# Side-chain substitutions in a nanobody designed against a DNA-binding response regulator

The target is a DNA-binding response regulator, possibly one domain of the full protein.

Target sequence: MRTPASPTAGAPGTPQPPYRPLIVLIEDETDLAAMSRACLEHEGFRVVHAADGRGGLAEAGRGDADLVVLDLGLPDGNGLEVLRSLRRTSRIPVIIVTGRGEETDRVIGLELGADDYVVKPFFQRELASRIRAVLRRVQPAESVPVIRIGELSVDTGARQAHAGDVSLDLAPREYALLEFLASAPGRTFSPEQLLNQVWQAMPGWQDPSTVAEHVYRLRRKLSAHGVTTPRITTVRGYGYRLDG

Starting nanobody, numbered sequentially along the chain: EVQLVESGGGLVEAGGSLRLSCVASGLVSRIAIMAWFRQVPGQEREFVSHIYWKADSTYYADSVKGRFTISRDNAKNAMYLQMNELKPDDTAVYYCAAFAYVRTSSGRSKLSSFWGQGTQVTVSS

This is the structural model for those sequences.
Amino acid sequence: MRTPASPTAGAPGTPQPPYRPLIVLIEDETDLAAMSRACLEHEGFRVVHAADGRGGLAEAGRGDADLVVLDLGLPDGNGLEVLRSLRRTSRIPVIIVTGRGEETDRVIGLELGADDYVVKPFFQRELASRIRAVLRRVQPAESVPVIRIGELSVDTGARQAHAGDVSLDLAPREYALLEFLASAPGRTFSPEQLLNQVWQAMPGWQDPSTVAEHVYRLRRKLSAHGVTTPRITTVRGYGYRLDG
Amino acid sequence: EVQLVESGGGLVEAGGSLRLSCVASGLVSRIAIMAWFRQVPGQEREFVSHIYWKADSTYYADSVKGRFTISRDNAKNAMYLQMNELKPDDTAVYYCAAFAYVRTSSGRSKLSSFWGQGTQVTVSS
């Protein structure tokens, strides 16, 4: 069994530190990897970096890694081959990282057995959240957070929302928008903030009207299921918030 | 292509402060993240801090947390590093970096690094 964390020296009776999952980060851009490592470590992970596929397979194969973050853009185009090789011998959770315009590689990676993906650019907080979600699915002893606000429940592990006992039929970005707002009820987010955090879009990449369209669809679906609390409130001149 | 120019380095006594600046030019609209790295001769380059170029999110290496503050001014295409409570161990060449999207020949979008020339920070005891 893999040891979850290094023992911390301390006084008698001091609790052991929380287990910190070990992430193998396979990323050929070493400076980006150093930055990503620091961010993931801040989020509570341990990180081992490999700059190429061979090193990444070696680190993943040592038996102490909990999850692999695999940039498909490795030298010589070998990211999918790394995933294929890994899946011949291991079911270790894998999150793939893709660039925009690489939808085919993303589909192939998921078909080869990746557990999730992120598209560059992404916030490191998003990657950390996806790591936690994937690890919850493969570690049944840990309870999955369910956000409850009024008549709405959001099961972040299952990526499902319910009005009472009835599942809401949400498109992926509708779900992501609802989850994001529900995780910070009462906080107002601008359309630009929502594009950035929900669509992973930098300013100018997508029209802010995309947010308004999704808010409209969410409102209609909530209303259709009789949900009166919570409400998605438009704060004129500022953005949107979820009021419960 | 993104070009970066650092300034603000110099000699300071332990416990002192310095403020580094980095001005970006060129394809600045493609910048996603800007960062500071530092390097001591004979050692690997060390991550110091980064800031998302269009968001209110910052990160710091443990060695500088609480003493250094990164900030940006997008109107000036500038990033800053306020360095307080400087220690001799902070002596290094500090590099400004930008991580910006470039399109490869295959049509893929890759986050690539662009670097300044570096500015020397020397902390005397």
């Amino acid at each position: 069994m893999r040891t979850p964390a290094s023992p911390t020296a301390g006084a008698p009776g001091t609790p052991q530190p929380p287990y910190r999952p070990l992430i193998v980060l396979i990323e050929d851009e070493t400076d980006l990897a150093a930055m990503s490592r620091a961010c993931l470590e801040h989020e509570g992970f341990r990180v081992v970096h490999a700059a190429d596929g061979r090193g990444g397979l070696a680190e993943a194969g040592r038996g102490d890694a909990d999850l692999v973050v695999l940039d498909l853009g490795l030298p010589d185009g070998n990211g999918l081959e790394v995933l294929r090789s890994l899946r011949r011998t291991s079911r270790i959770p894998v999150i793939i990282v893709t660039g925009r315009g690489e939808e085919t590689d993303r589909v192939i990676g998921l078909e080869l057995g990746a557990d999730d993906y992120v598209v560059k650019p992404f916030f490191q907080r998003e990657l950390a959240s996806r790591i936690r979600a994937v690890l919850r699915r493969v570690q049944p002893a840990e309870s999955v957070p369910v956000i409850r606000i009024g008549e709405l429940s959001v099961d972040t592990g299952a990526r499902q929302a319910h009005a009472g006992d009835v599942s809401l039929d949400l498109a992926p970005r509708e779900y992501a928008l609802l989850e994001f707002l529900a995780s910070a009820p009462g906080r107002t987010f601008s359309p630009e903030q929502l594009l950035n955090q929900v669509w992973q879009a930098m300013p100018g990449w997508q029209d802010p009207s995309t947010v308004a369209e999704h808010v409209y669809r969410l409102r209609r679906k909530l209303s259709a299921h009789g949900v009166t609390t919570p409400r998605i409130t438009t704060v004129r001149g500022y953005g949107y918030r979820l009021d419960g | 292509e993104v070009q970066l120019v650092e300034s603000g380095g110099g000699l300071v006594e332990a416990g002192g402060s310095l403020r580094l600046s980095c001005v970006a030019s060129g394809l600045v609209s493609r910048i996603a993240i800007m960062a500071w790295f530092r390097q001591v001769p004979g050692q690997e380059r060390e991550f110091v801090s980064h800031i998302y170029w269009k968001a209110d999110s910052t990160y710091y290496a443990d060695s500088v947390k609480g003493r250094f503050t990164i900030s940006r001014d997008n109107a000036k295409n500038a990033m800053y590093l306020q360095m307080n409570e400087l220690k001799p161990d902070d002596t290094a060449v500090y590099y400004c970096a930008a991580f910006a999207y470039v399109r490869t020949s295959s049509g893929r979008s890759k986050l690539s690094s662009f670097w300044g020339q570096g500015t020397q920070v020397t902390v005397s005891s």

All structures and effects on binding described here are computed, and none has been measured.

## Trial 1: A32F/G107F

Relative to the starting design, which is the first baseline, A32F/G107F is predicted to impair binding. Ala32 in CDR1 only grazes the target's Pro121, whereas phenylalanine reaches its Phe122, Phe123 and Met202. In CDR3, Gly107 has no persistent contact, and its replacement merely brushes the target's Arg100.

Elsewhere, the binder's Ala55 loses the target's Phe123, and its Phe99 and Leu111 both lose the target's Leu32. The added bulk may shift the nanobody at the expense of existing hydrophobic contacts. Neither substitution is kept.

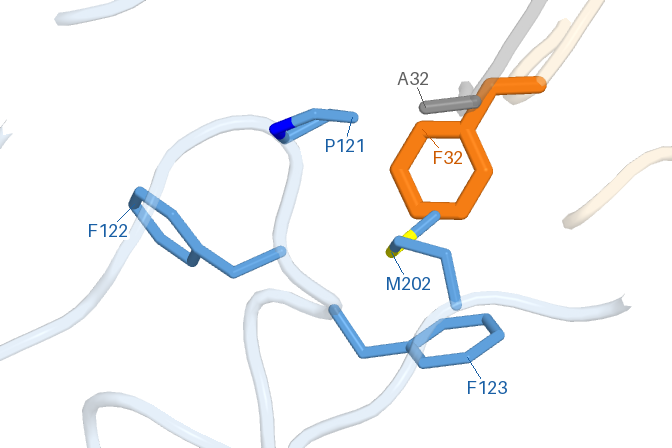
A32F beside the target's Pro121, Phe122, Phe123 and Met202, with the old side chain in gray, the new one in orange and target residues in blue. Each close-up shows one of several predicted models, with close polar atoms joined by dashes; the text counts only contacts that most of the models share.

## Trial 2: Y59F

With Y59F, predicted binding is stronger. Tyr59 in CDR2 rests against Cys39 and His42 on a target helix. Phenylalanine retains both and also reaches the target's Ala38. The only chemical difference is the hydroxyl, so the ring probably settles more closely against this largely nonpolar surface without a polar group to accommodate. Y59F enters the baseline.

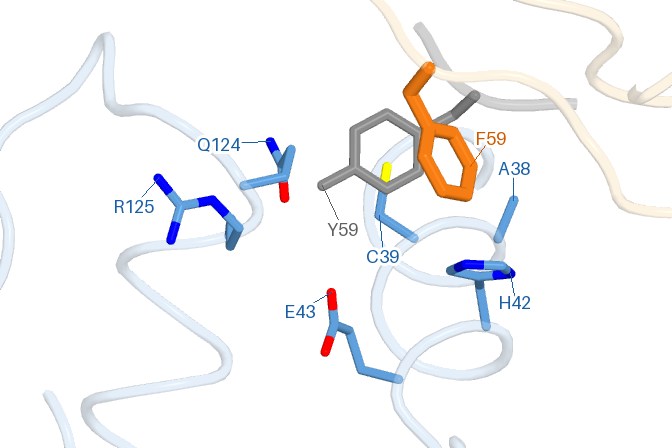
Y59F with the target's Ala38, Cys39, His42 and nearby residues.

## Trial 3: R108I/S113E

The CDR3 pair R108I/S113E weakens predicted binding. Arg108 forms salt bridges with the target's Glu102 and Asp105, while isoleucine keeps only nonpolar contact with Glu102. Ser113 hydrogen-bonds to the target's Glu29, but glutamate instead places a negative charge near both Glu29 and Asp31. The binder's Ile33 gains contact with the target's Pro121, and its Phe99 loses Asp31.

Both substitutions make the loop less complementary to an acidic surface, so either could account for the decline. The baseline is unchanged.

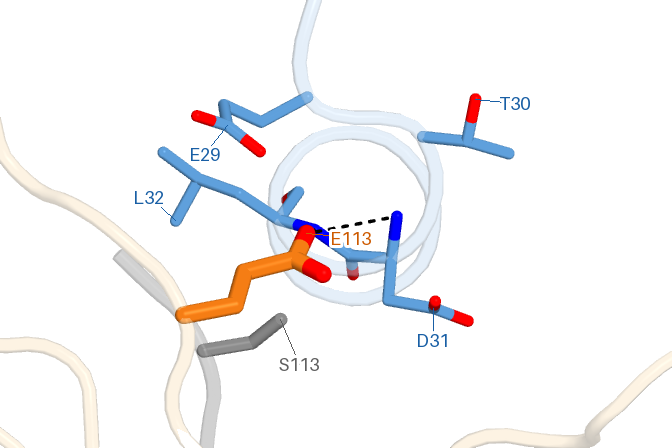
S113E beside the target's Glu29, Thr30, Asp31 and Leu32.

## Trial 4: Y52S/S109T

Y52S/S109T is predicted to impair binding. Tyr52 in CDR2 lies against the target's Phe122, Phe123 and Trp205 and hydrogen-bonds to the backbone of Phe122 and Gln124. Serine is much shorter and sustains none of these interactions. In CDR3, Ser109 lightly touches the target's Gly99, Arg100 and Glu102, and threonine makes a backbone hydrogen bond with Glu102. Losing the tyrosine plausibly outweighs that gain, and the pair is discarded.

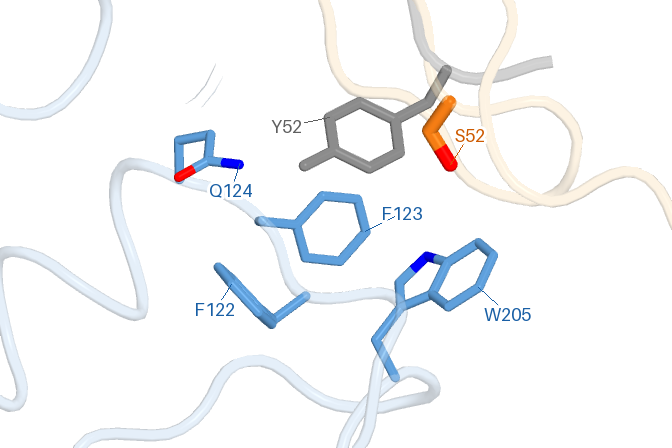
Y52S with the target's Phe122, Phe123, Gln124 and Trp205.

## Trial 5: Y52N/Y101W

Predicted binding is weaker with Y52N/Y101W. Asparagine at binder position 52 gives up the tyrosine's hydrogen bonds and keeps only a glancing contact with the target's Phe123, which the binder's Ala55 also loses. Tyr101 in CDR3 contacts the target's Arg100 and Pro121 and hydrogen-bonds to the Lys120 backbone. Tryptophan instead lies against Gly99 and Lys120, without that bond.

A small polar residue seems a poor substitute for the ring at 52, although the tryptophan may also contribute. Neither is carried forward.

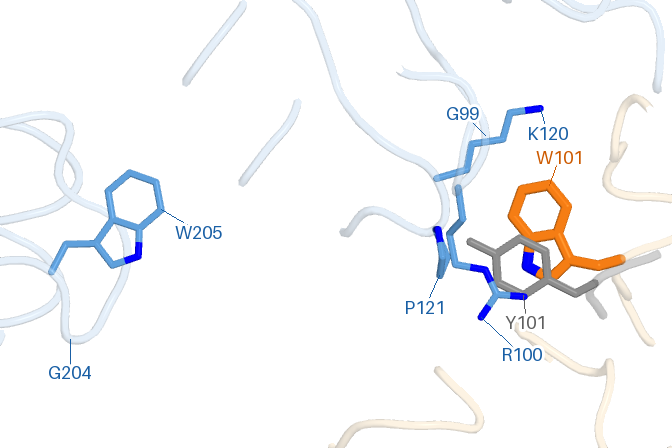
Y101W among the target's Gly99, Arg100, Lys120, Pro121, Gly204 and Trp205.

## Trial 6: I33W/H50E/K110H

I33W/H50E/K110H is predicted to impair binding severely. In the baseline, Ile33 in CDR1 and His50 in CDR2 both touch the target's Met35, and Lys110 in CDR3 pairs with its Asp28. The variant cannot be placed reliably on the target, so its contacts are unknown. Crowding Met35 with tryptophan, putting a carboxylate beside it and removing a salt bridge are all possible causes. The baseline stands.

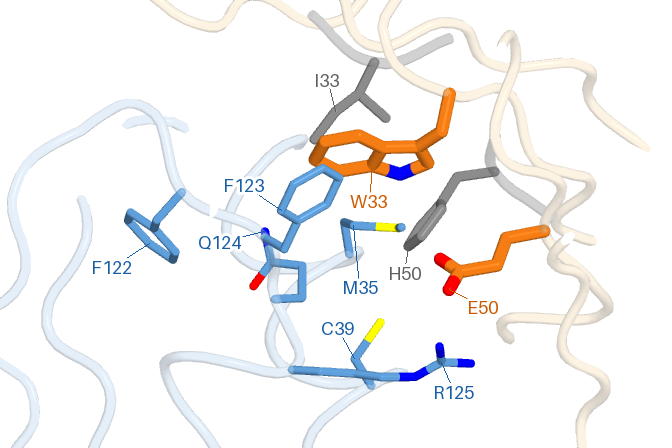
I33W and H50E near the target's Met35, Cys39, Phe122 and Phe123.

## Trial 7: S57N/F99I

S57N/F99I gives weaker predicted binding. Position 57 in CDR2 touches the target's Phe123 as either serine or asparagine. Phe99 in CDR3 spans the target's Asp31, Leu32 and Met35, whereas isoleucine reaches only Met35.

The binder's Tyr52 gains a hydrogen bond to the target's Phe123 backbone, and its Ser113 now touches and hydrogen-bonds to Asp31. These additions apparently fail to compensate, perhaps because a broad ring is needed to cover this stretch of helix. Both substitutions are dropped.

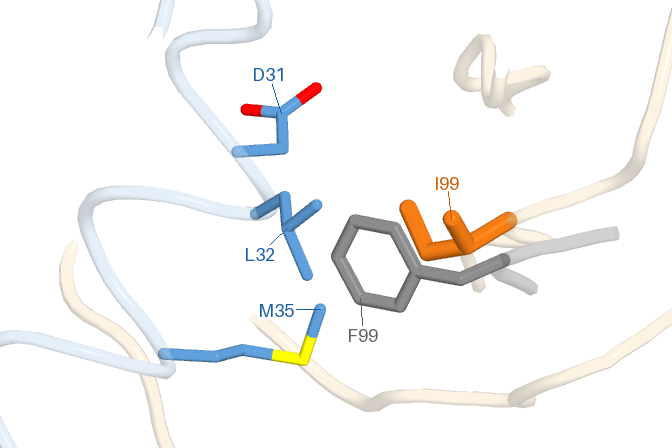
F99I against the target's Asp31, Leu32 and Met35.

## Trial 8: F99E

On its own, F99E makes predicted binding much weaker. The contacts of the binder's Phe99 give way to a model with no dependable binding orientation. In the baseline arrangement, glutamate would bring a charge against the target's nonpolar Leu32 and Met35, close to the like charge of Asp31. Together with the isoleucine variant, this suggests that the site prefers a large hydrophobic side chain. Phe99 stays.

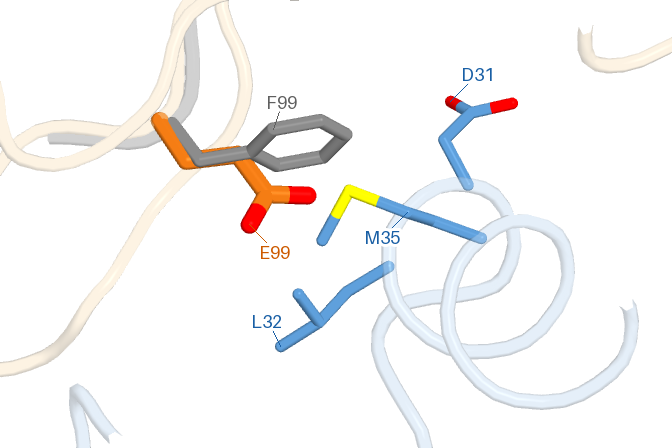
F99E, with the variant laid onto the earlier design's pose, beside the target's Asp31, Leu32 and Met35.

## Trial 9: V28T/Y101L

V28T/Y101L is predicted to improve binding. Position 28 in CDR1 has no lasting contact with the target as either valine or threonine. At binder position 101, leucine keeps the contact with the target's Pro121 but gives up Arg100 and the hydrogen bond to the Lys120 backbone.

The contacts do not explain the gain, and neither substitution can be credited alone. They do suggest that the tyrosine's hydrogen bond is dispensable. Both substitutions join the baseline.

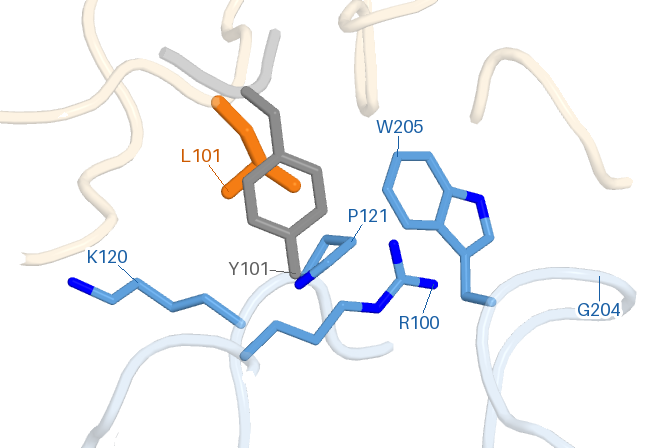
Y101L with the target's Arg100, Lys120, Pro121, Gly204 and Trp205.

## Trial 10: Y52W/L111R

A large loss of predicted binding follows Y52W/L111R. In the baseline, Tyr52 engages the target's Phe122 to Gln124 segment, and Leu111 in CDR3 rests on its Leu32. The variant's position on the target is too uncertain to assign contacts. Tryptophan is aromatic but cannot reproduce the geometry of tyrosine's hydroxyl, and arginine brings charge to a hydrophobic contact. Either could be responsible, and neither is retained.

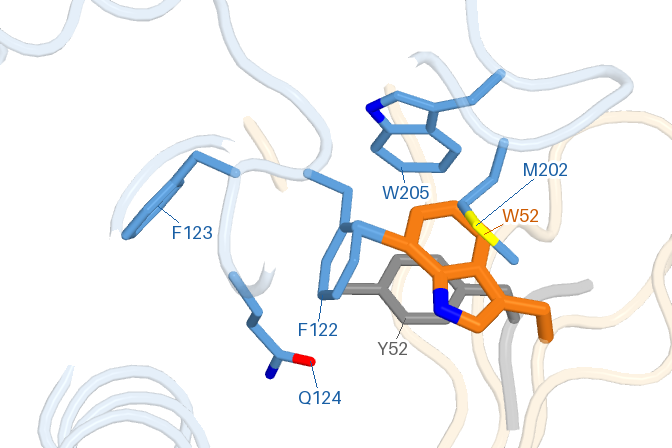
Y52W near the target's Phe122, Phe123, Gln124, Met202 and Trp205.

## Trial 11: Y52R

Y52R alone is predicted to impair binding greatly. Arginine in this CDR2 position touches the target's Pro121 and Phe123 and preserves the hydrogen bond to the Phe122 backbone. It loses the Gln124 hydrogen bond and the packing against Phe122.

This trial isolates the importance of Tyr52, which remains in the baseline. Serine, asparagine, tryptophan and arginine all appear in variants with weaker predicted binding, suggesting that the site needs both a ring of the right size and a well-placed hydroxyl.

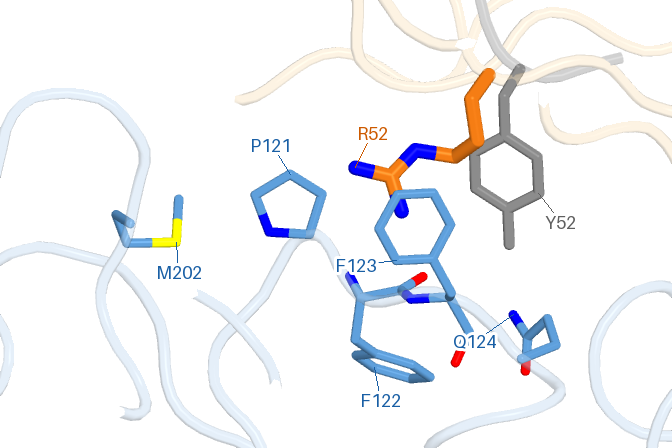
Y52R with the target's Pro121, Phe122, Phe123, Gln124 and Met202.

## Trial 12: A55R/S109D

For A55R/S109D, predicted binding is weaker. Position 55 in CDR2 touches the target's Phe123 as either alanine or arginine. In the current baseline, Ser109 in CDR3 makes backbone hydrogen bonds with the target's Glu102 and Lys120. Aspartate loses these and only skims Gly99, Arg100, Glu102 and Lys120. Repulsion from Glu102 may displace the loop, though a cost from the arginine cannot be excluded. The pair is set aside.

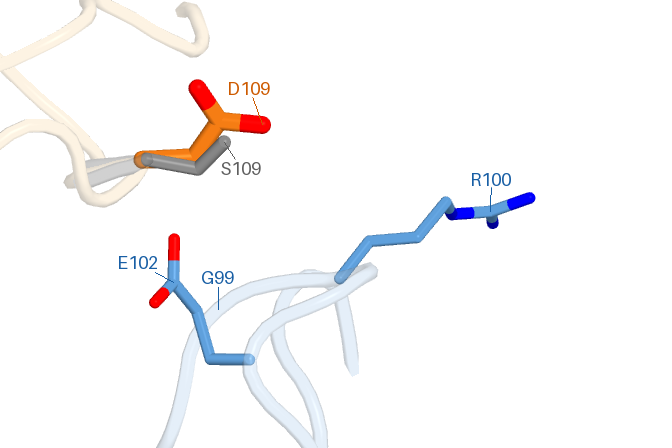
S109D beside the target's Gly99, Arg100 and Glu102.

## Trial 13: S57V/S112Q/S113K

S57V/S112Q/S113K strengthens predicted binding. Valine at CDR2 position 57 maintains the contact with the target's Phe123 and offers it a more hydrophobic surface. Position 112 in CDR3 does not engage the target consistently before or after. At 113, lysine exchanges serine's hydrogen bond to the target's Glu29 for packing and salt bridges with both Glu29 and Asp31.

Charge complementarity is the likeliest explanation and agrees with the glutamate variant in trial 3, but neither trial isolates position 113. All three substitutions pass into the baseline.

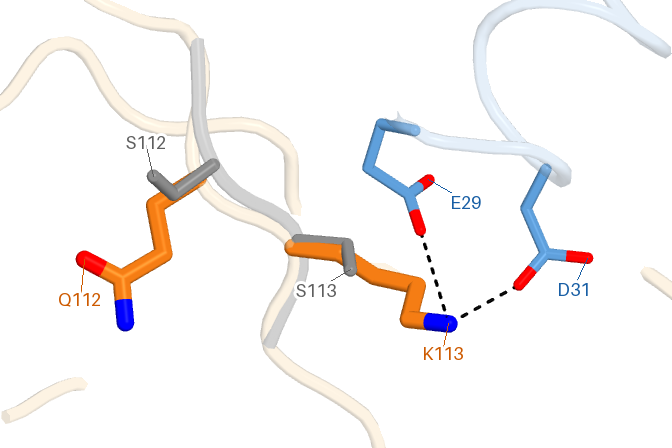
S113K and S112Q with the target's Glu29 and Asp31.

## Trial 14: I33L/F59R/K113L

With I33L/F59R/K113L, predicted binding is far weaker. In the baseline, the binder's Ile33 touches the target's Met35, Phe59 covers Ala38, Cys39 and His42, and Lys113 pairs with Glu29 and Asp31. No trustworthy arrangement emerges for the variant. It puts charge on a largely nonpolar patch and removes charge from an acidic one, both plausible penalties, and even the change of branching at 33 could matter. None of these substitutions is kept.

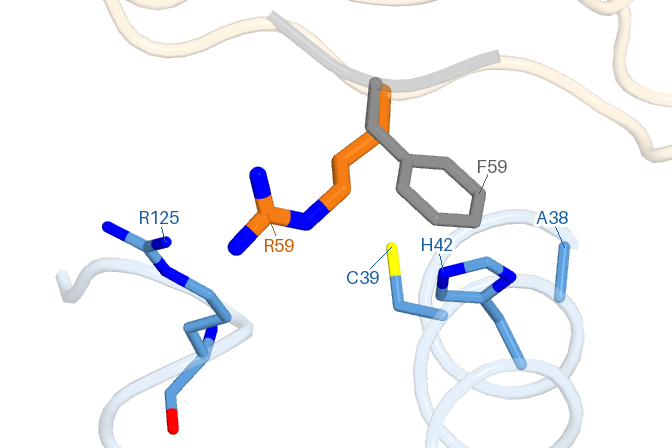
F59R, with the variant laid onto the earlier design's pose, near the target's Ala38, Cys39, His42 and Arg125.

## The final design and the target's preferences

The best design comes from trial 13 and carries V28T/S57V/Y59F/Y101L/S112Q/S113K. Its interface is modelled with confidence, and its predicted binding is much stronger than that of the starting nanobody.

Final sequence: EVQLVESGGGLVEAGGSLRLSCVASGLTSRIAIMAWFRQVPGQEREFVSHIYWKADVTFYADSVKGRFTISRDNAKNAMYLQMNELKPDDTAVYYCAAFALVRTSSGRSKLQKFWGQGTQVTVSS

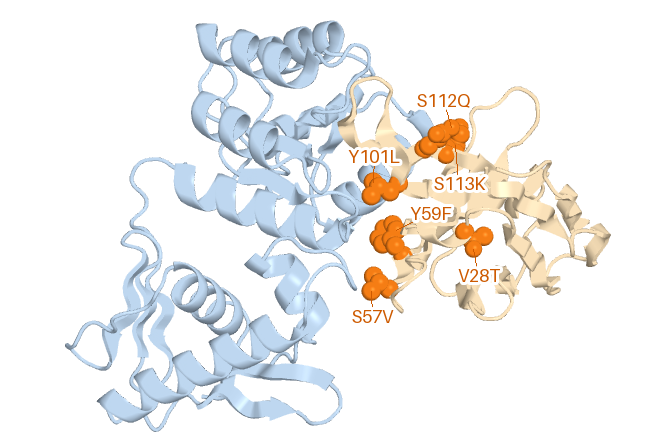
The final complex, with the target in pale blue, the binder in pale orange and side chains that differ from the start as orange spheres.

The predictions favor mostly nonpolar coverage of the target helix running from Asp31 to His42. The binder supplies Phe99 and Leu111 at Leu32, and surrounds Met35 with Ile33, His50, Phe99 and the framework residue Phe47. Further along, phenylalanine is preferred to tyrosine at binder position 59.

At the target's Pro121 to Gln124 segment, the predictions favor tyrosine at binder position 52, combining ring contacts with hydrogen bonds to the target backbone. Compact nonpolar residues accompany it: Ala32 and Leu101 at Pro121, and Ala55 and Val57 at Phe123.

The target's acidic residues are best met in these models by positive charge. Lys110 pairs with Asp28, Lys113 with Glu29 and Asp31, the framework's Arg45 with Asp31, and Arg108 with Asp105, while Ser109 supports backbone hydrogen bonds nearby.

The clearest changes to avoid, each tested alone, are glutamate at binder position 99 and arginine at 52. Combined substitutions also argue, less directly, against acidic residues at 50, 109 and 113, arginine at 59 and 111, bulky rings at 32 and 33, and removing the positive charges of CDR3.